# An antibody Fv against a HicA family toxin

The site on this HicA family addiction module toxin, from the Patescibacteria group, posed a mixed chemical problem. Long, flexible basic side chains shared the surface with glutamates, small hydrophobic patches and exposed backbone. A binder had to cover the nonpolar parts while compensating the polar groups for any water it displaced.

Target sequence: MPKLPIVMPGKVVKALKRAGFIKARQTGSHLILWHPETKTTVSIPIHPKTLKKGLLSGIIKESNLTLEEFLKLL

Starting Fv: VH: QVQLQQSGPRLVRPSQTLSLTCAISGDSNIRPDNYYSWIRQSPSRGLEWLGRTDVGIFPTNEYAVSVKSRITVNPDTSRNQFTLQLNSVTPEDTALYYCARSEFPYGGPPKGYWGQGTLVTVSS VL: QSALTQPASVSGSPGQSITISCTGTSSLFGRYSHVTWYQQHPDKAPKVLLYYASIRASGVSSRFSGSKSGNTASLTISGLQAEDQADYHCSSTLNGGYVVFGGGTKLTVL

Co-folded model of the target and the binder:
């Protein structure tokens, strides 16, 4: 069974770019990514620490990726 | 309008490093919401994507497996340019080299800008 | 050998429709693989026509359309015109990170 990884926000952003997300905008505390085909948006916190697992799980779900798909894009 | 101006040597000897520069001019600077890529083209291999980078918050890069051990793409926001460095070249690296800027990581729309190309020959 | 296969050449007469195929492995046509089509006239840099297999780039005529089914992407040019004579390239991504180009297709307008 795949487990949620311990990752920094930058690694998550790289995986999402590999999935076809692009930078949409930045708020003061978040980077917003958008997928032009699916019209899906996700929000990534801008901080220098690993993501809490609940937050990471939510980001993966909002991106319409399975955990297995996400792990392949890391 | 945005223009990409390429510069660098047109002849490089085997085993040396190929260095090319792509300067961005017009109404735009290097932007955090854009991707900066190098692509080359030869008669024997056609188009080959070499790699890309971006800048700003959470920068990323990707390099083609075939050149990953020899390539670096370096953005320079202060000079509004980005460079290709390809080490240990052989005659198989002879190609027409393009730089590109795009809102998408794969050199695509809505506004994809390409340089005019630099033909680089690797020969003794 | 390119991992994406295109016909070496296709031809058509003005006003006709033609289709150029781009076929690869399942890893190149997975859920998050991103097919791009390019047009290249002689002595010019390539120009993006379609991205995400079917979305037209800004300023590209609606005569250009694309689709993807199984492990094949298709570029269709309707109402063929003399200026459509060019090389056409496809690309896709492997596991979301690596861009791969097809071998290219020379379109001749008769």
């Amino acid at each position: 069974m795949p487990k949620l990884p311990i990752v920094m926000p930058g690694k998550v952003v790289k995986a999402l770019k590999r999935a076809g997300f692009i930078k949409a905008r930045q708020t003061g505390s978040h980077l917003i990514l958008w997928h032009p085909e699916t019209k899906t948006t996700v929000s990534i916190p801008i901080h220098p620490k690993t993501l809490k697992k609940g937050l990471l799980s939510g980001i993966i779900k909002e991106s319409n990726l399975t955990l297995e798909e996400f792990l392949k894009l890391l | 309008q945005v223009q990409l101006q390429q510069s660098g040597p047109r002849l490089v000897r085997p085993s040396q490093t190929l260095s090319l520069t792509c300067a961005i001019s017009g109404d735009s600077n290097i932007r955090p919401d854009n991707y900066y890529s190098w692509i080359r083209q030869s008669p024997s291999r056609g188009l080959e994507w070499l790699g890309r980078t971006d800048v700003g918050i959470f920068p990323t890069n990707e390099y083609a497996v075939s050149v990953k051990s020899r390539i670096t793409v370096n953005p320079d926001t202060s000079r509004n340019q980005f460079t290709l460095q390809l080490n240990s070249v052989t005659p198989e690296d002879t190609a027409l080299y393009y730089c590109a800027r795009s809102e998408f990581p794969y050199g695509g729309p809505p506004k994809g800008y390409w340089g005019q190309g630099t033909l680089v020959t690797v020969s003794s | 050998q390119s991992a994406l296969t295109q016909p070496a050449s296709v031809s058509g007469s003005p006003g006709q429709s033609i289709t150029i195929s781009c076929t690869g492995t399942s890893s190149l046509f997975g859920r998050y693989s991103h097919v791009t089509w390019y047009q290249q006239h002689p002595d010019k840099a390539p120009k993006v026509l379609l991205y995400y297999a079917s979305i037209r780039a800004s300023g590209v005529s609606s005569r250009f359309s694309g689709s993807k089914s199984g492990n094949t992407a298709s570029l269709t040019i309707s109402g063929l015109q003399a200026e459509d004579q060019a090389d056409y390239h496809c690309s896709s991504t492997l596991n979301g990170g690596y861009v791969v180009f097809g071998g290219g297709t020379k379109l001749t307008v008769l």

All structures and binding outcomes described here were predicted by computation, and none was measured in a laboratory. Residues are numbered sequentially along each chain, with VH and VL marking the antibody. Each trial was compared with the reference, meaning the best design up to that point, initially the starting Fv.

## Trial 1: VL p.Gly97Arg

VL p.Gly97Arg, in CDR-L3, came out level with the reference in the prediction and was not kept. Glycine had only grazed target Arg18, whereas arginine lay against it and hydrogen-bonded to the backbone of target Leu74. That brought like charges together, and some VH packing was lost, which may have cancelled the gain.

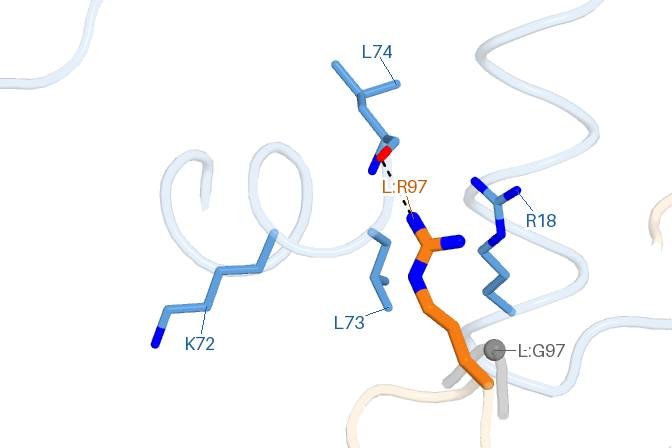
VL p.Gly97Arg, with the old side chain in gray, the new one in orange, and target Arg18, Lys72, Leu73 and Leu74 in blue. Only one of the repeated predictions is pictured each time, with dashes for its possible hydrogen bonds; some don't hold up in repeat predictions, and the text doesn't count them.

## Trial 2: VL p.Arg31Leu

The prediction for VL p.Arg31Leu, in CDR-L1, was about even, so arginine stayed. It had formed a salt bridge with target Glu69 and a hydrogen bond to the backbone of target Asn64, while leucine merely brushed target Glu37. Those polar bonds perhaps repaid little more than the cost of shedding water.

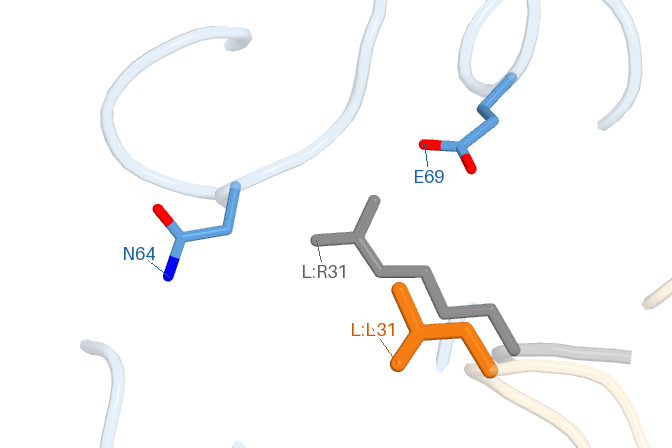
VL p.Arg31Leu with target Asn64 and Glu69.

## Trial 3: VH p.Thr60Asp and p.Phe104Ile

Together, VH p.Thr60Asp in CDR-H2 and VH p.Phe104Ile in CDR-H3 came out behind in the prediction. Aspartate kept threonine's contact with target Lys14 but not with target Lys17, which also lost its hydrogen bond to the VH Phe58 backbone. Phenylalanine had covered target Ile22 and Pro36, and the smaller isoleucine scarcely reached the former. Either substitution could have been responsible, and neither was kept.

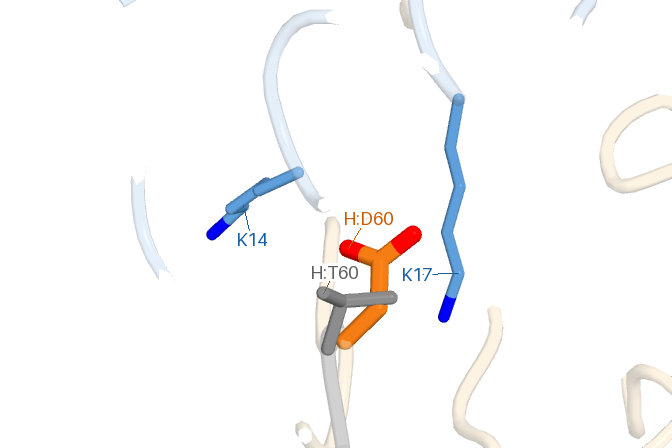
VH p.Thr60Asp with target Lys14 and Lys17.

## Trial 4: VH p.Ile30Pro and VL p.Gly97Arg

Pairing VH p.Ile30Pro in CDR-H1 with VL p.Gly97Arg put the design ahead in the prediction, and both entered the reference. Arginine again reached target Arg18 and Leu74, and the VH Ile57 backbone gained a hydrogen bond to target Lys17. Neither residue at VH position 30 made steady contact with the target. Since arginine alone had been neutral, proline apparently mattered, by itself or in combination, perhaps by restricting the shape of its loop.

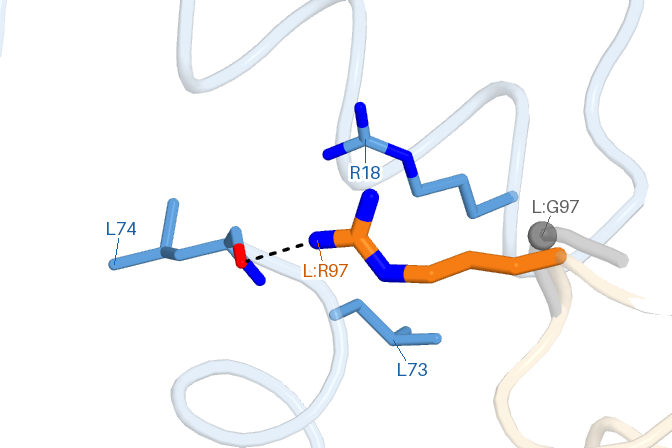
VL p.Gly97Arg with target Arg18, Leu73 and Leu74.

## Trial 5: VL p.His34Ile

VL p.His34Ile, in CDR-L1, came out ahead in the prediction and was carried forward. Histidine's hydrogen bond to the backbone of target Ala19 disappeared, and isoleucine rested against target Gly20. Elsewhere, framework VL Lys68 gained a salt bridge with target Glu37, while VH Tyr106 lost its bond to the backbone of target Arg18. Glycine allows a close approach, so a nonpolar neighbour may have seated VL more favorably.

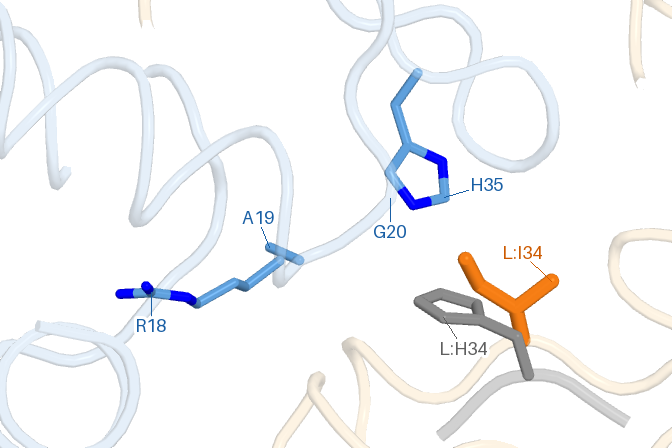
VL p.His34Ile with target Arg18, Ala19, Gly20 and His35.

## Trial 6: VL p.Tyr52Arg

With VL p.Tyr52Arg, in CDR-L2, the design fell behind in the prediction. Tyrosine had hydrogen-bonded to the backbone of target Gly20 and lain across target Gly20, His35, Pro36 and Glu37. Arginine offered only a salt bridge to that glutamate, and VL Tyr32 and Ile34 also lost packing. A complementary charge seemed poor compensation for the broad aromatic contact, and tyrosine stayed.

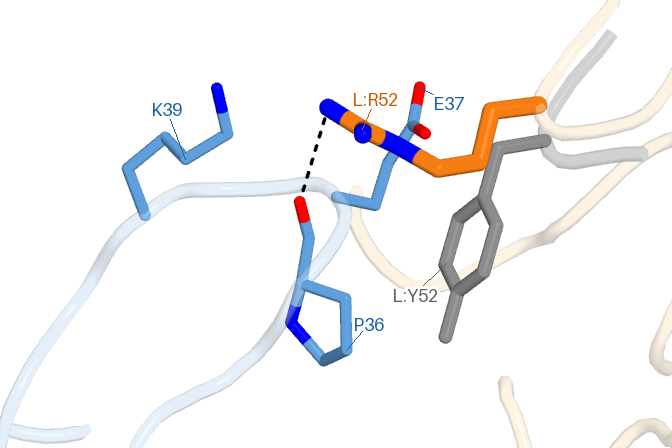
VL p.Tyr52Arg with target Pro36, Glu37 and Lys39, the old binder superimposed on the new pose.

## Trial 7: VL p.Tyr52Gln

At the same position, VL p.Tyr52Gln came out behind in the prediction and was dropped. Of tyrosine's partners, glutamine retained only target Glu37. VL Ile34 again lost target Gly20, and VL Tyr32 traded some contacts for others. Because a neutral replacement also suffered, the missing phenol ring was a likelier explanation for both results than arginine's charge.

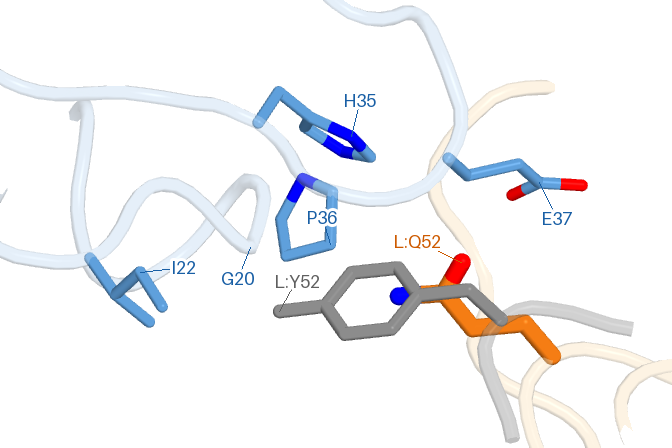
VL p.Tyr52Gln with target Gly20, Ile22, His35, Pro36 and Glu37.

## Trial 8: VH p.Pro59Trp

The prediction placed VH p.Pro59Trp, in CDR-H2, behind the reference, which stood. Proline had only skimmed target Lys14 and Lys17, and tryptophan just skimmed the former. However, the backbones of VH Ile57 and Phe58 both lost their hydrogen bonds to target Lys17. Proline probably served to hold the loop in the shape those bonds required.

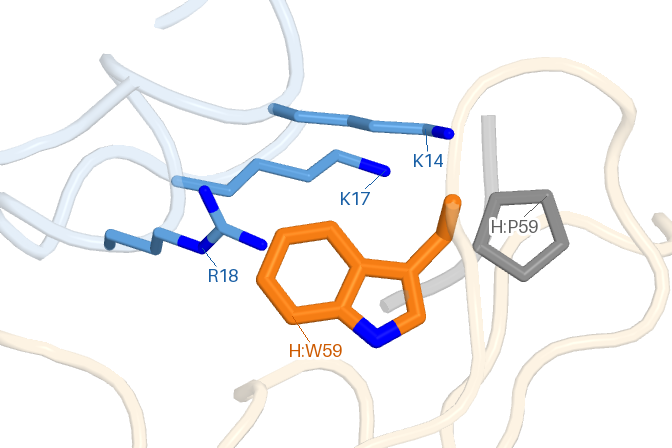
VH p.Pro59Trp with target Lys14, Lys17 and Arg18.

## Trial 9: VH p.Asp54Pro and VL p.Ala53Asn

The combination of VH p.Asp54Pro in CDR-H2 and VL p.Ala53Asn in CDR-L2 finished behind in the prediction and was set aside. Target Lys17 lost both its salt bridge with the aspartate and its bond to the VH Phe58 backbone, and proline made no lasting contact. Asparagine packed and hydrogen-bonded with target Glu37, which alanine had hardly reached, but the VL Lys68 salt bridge to it broke. The two effects could not be separated here.

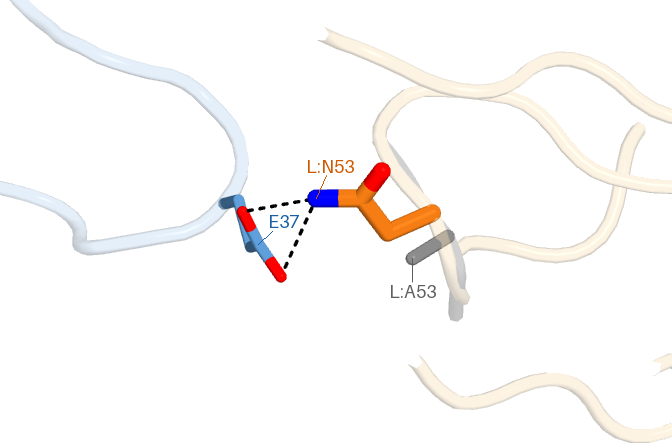
VL p.Ala53Asn with target Glu37.

## Trial 10: VH p.Asp54Ile

On its own, VH p.Asp54Ile came out behind in the prediction, so aspartate remained. The salt bridge to target Lys17 gave way to a glancing contact, and the VH Ile57 and Phe58 backbones released the lysine too. VH Asp33 formed a replacement salt bridge without rescuing the design. This suggested that target Lys17 needed a carboxylate in a particular place, where it could also reach the CDR-H2 backbone.

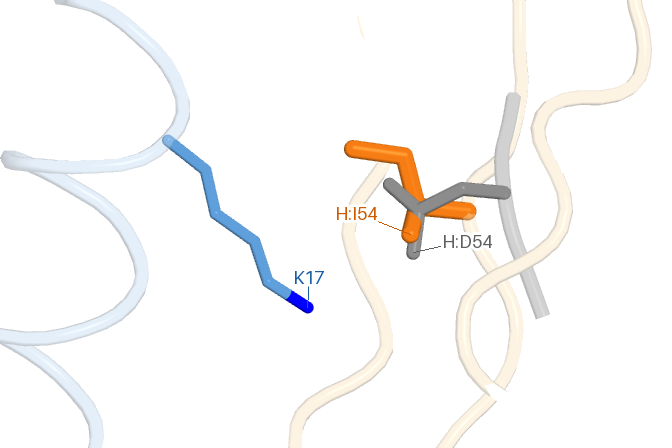
VH p.Asp54Ile with target Lys17.

## Trial 11: VH p.Asn29Ser

VH p.Asn29Ser, in CDR-H1, left the prediction essentially unchanged and was not adopted. Neither small polar side chain engaged the target steadily. VL Tyr32 exchanged target Leu73 for contacts with target His35, Ser63 and Asn64, with no evident net effect.

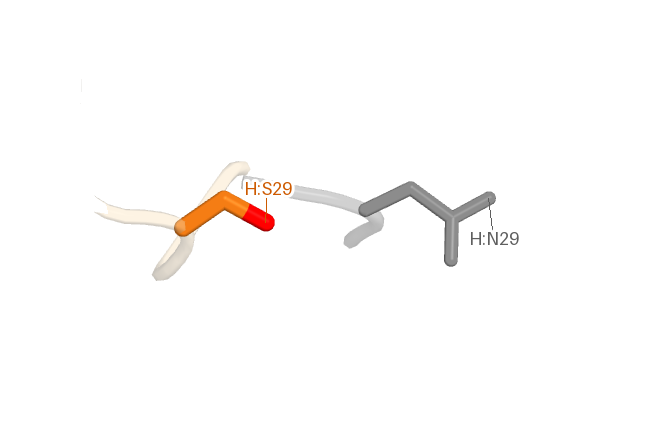
VH p.Asn29Ser, the old binder superimposed on the new pose, with no target residue near enough to draw.

## Trial 12: VH p.Pro110Leu and VL p.Ile55Leu

A design carrying VH p.Pro110Leu in CDR-H3 and VL p.Ile55Leu in CDR-L2 drew level in the prediction, and the reference held. VH position 110 had no stable target contact before or after. At VL position 55, leucine sat against target Pro36 as isoleucine had, consistent with a hydrophobic contact that tolerated either branching pattern.

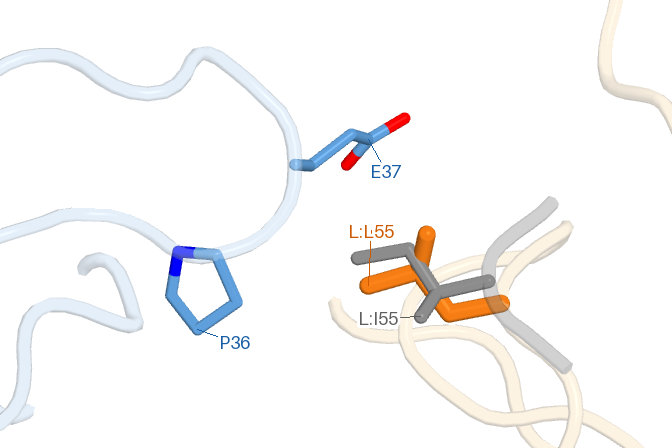
VL p.Ile55Leu with target Pro36 and Glu37.

## Trial 13: VH p.Ile57Leu

In CDR-H2, VH p.Ile57Leu came out neither ahead nor behind in the prediction, and isoleucine stayed. Leucine gave up the packing against target Leu31 but preserved the main-chain hydrogen bond to target Lys17. The backbone here may have counted for more than the exact side-chain shape.

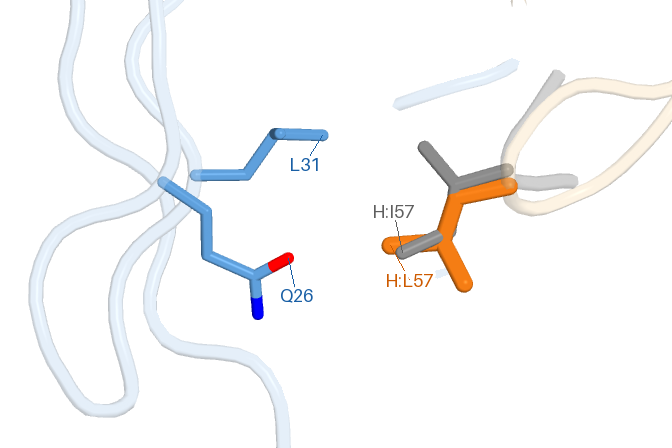
VH p.Ile57Leu with target Gln26 and Leu31.

## Trial 14: VH p.Pro105Glu

VH p.Pro105Glu, in CDR-H3, moved ahead in the prediction and became part of the reference. Proline had packed against target Ile22, which glutamate hardly touched, but neighbouring VH Tyr106 gained contact with target Ala24. Glutamate formed no salt bridge with the target. Removing proline may have let the loop settle, or the negative charge may have suited the basic surface at longer range, and the contacts did not decide between these.

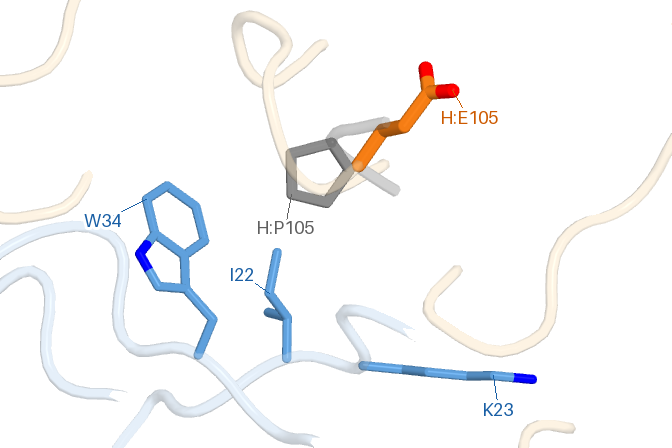
VH p.Pro105Glu with target Ile22, Lys23 and Trp34.

## Trial 15: VH p.Asp33Trp

The prediction put VH p.Asp33Trp, in CDR-H1, on a par with the reference, and it was not retained. Aspartate had just grazed target Lys23, while tryptophan spread over target Lys17, Ile22, Lys23 and Leu33. The contacts did not explain the tie, although losing an acid near lysines could have offset the added packing.

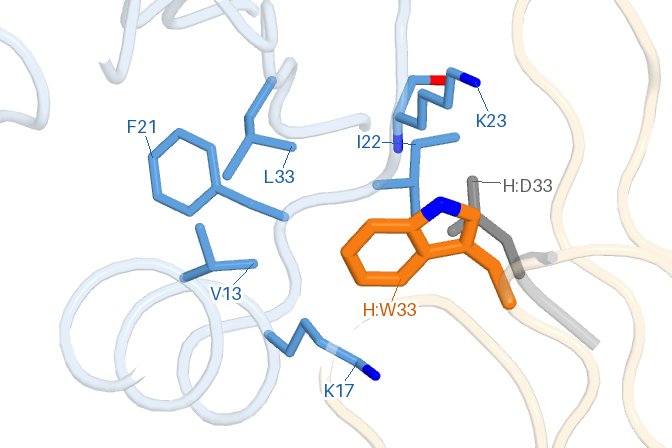
VH p.Asp33Trp with target Val13, Lys17, Phe21, Ile22, Lys23 and Leu33.

## Trial 16: VH p.Asp33Glu and VL p.Tyr32Phe

Combined, VH p.Asp33Glu in CDR-H1 and VL p.Tyr32Phe in CDR-L1 came out level in the prediction, leaving the reference in place. The longer acid packed against target Lys23. Phenylalanine kept tyrosine's contacts with target Ala19, His35, Asn64 and Leu65, but lost target Phe21 and the hydrogen bond to the target Ser63 backbone. The effects may have been small or may have cancelled.

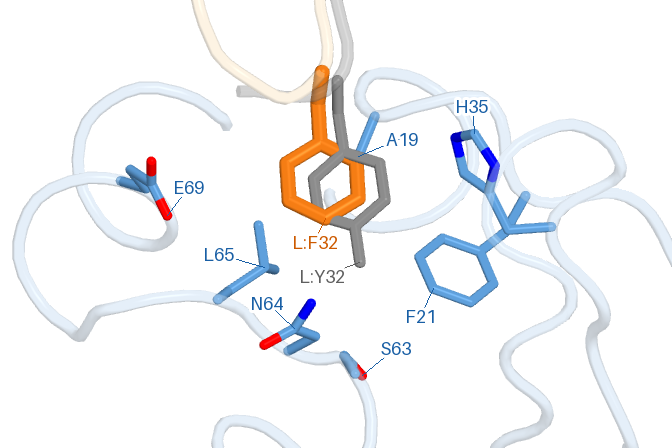
VL p.Tyr32Phe with target Ala19, Phe21, His35, Ser63, Asn64, Leu65 and Glu69.

## The final design

The best design overall was that of trial 14, carrying VH p.Ile30Pro and p.Pro105Glu with VL p.His34Ile and p.Gly97Arg. It came out far ahead of the starting Fv in the prediction, and its interface was modelled with confidence.

Final Fv: VH: QVQLQQSGPRLVRPSQTLSLTCAISGDSNPRPDNYYSWIRQSPSRGLEWLGRTDVGIFPTNEYAVSVKSRITVNPDTSRNQFTLQLNSVTPEDTALYYCARSEFEYGGPPKGYWGQGTLVTVSS VL: QSALTQPASVSGSPGQSITISCTGTSSLFGRYSIVTWYQQHPDKAPKVLLYYASIRASGVSSRFSGSKSGNTASLTISGLQAEDQADYHCSSTLNGRYVVFGGGTKLTVL

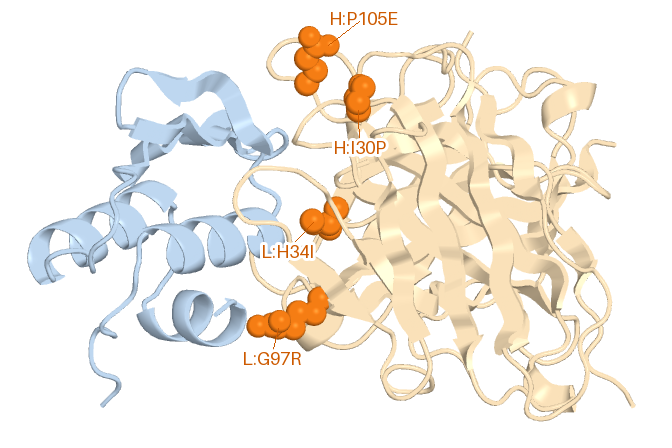
The final complex, with the target in pale blue, the binder in pale orange and the side chains that differ from the start as orange spheres.

## What this target wants from a binder

In VH, the predictions favored a polar cradle for target Lys17, built from the carboxylate of Asp54 and the backbones of Ile57 and Phe58, probably shaped by Pro59. Every variant that lost the VH Phe58 bond to this lysine came out behind. VH Phe58 also packed against the target helix, and VH Glu62 paired with target Arg18, though neither was varied.

In VL, they favored tyrosine at position 52, with its ring against target His35 through Glu37 and a hydrogen bond to the target Gly20 backbone. Isoleucine was preferred to histidine at VL position 34. Either aromatic residue tried at VL position 32 was tolerated, as was either aliphatic one at VL position 55, though both comparisons came from paired substitutions.

The predictions also favored residues with little direct contact, namely glutamate at VH position 105 and proline at VH position 30, the latter tested only alongside VL Arg97. Extra contact area alone brought no predicted gain. The changes to avoid were a nonpolar residue in place of VH Asp54, a bulky one in place of VH Pro59, a flexible polar one in place of VL Tyr52 and, as a pair, VH p.Thr60Asp with p.Phe104Ile.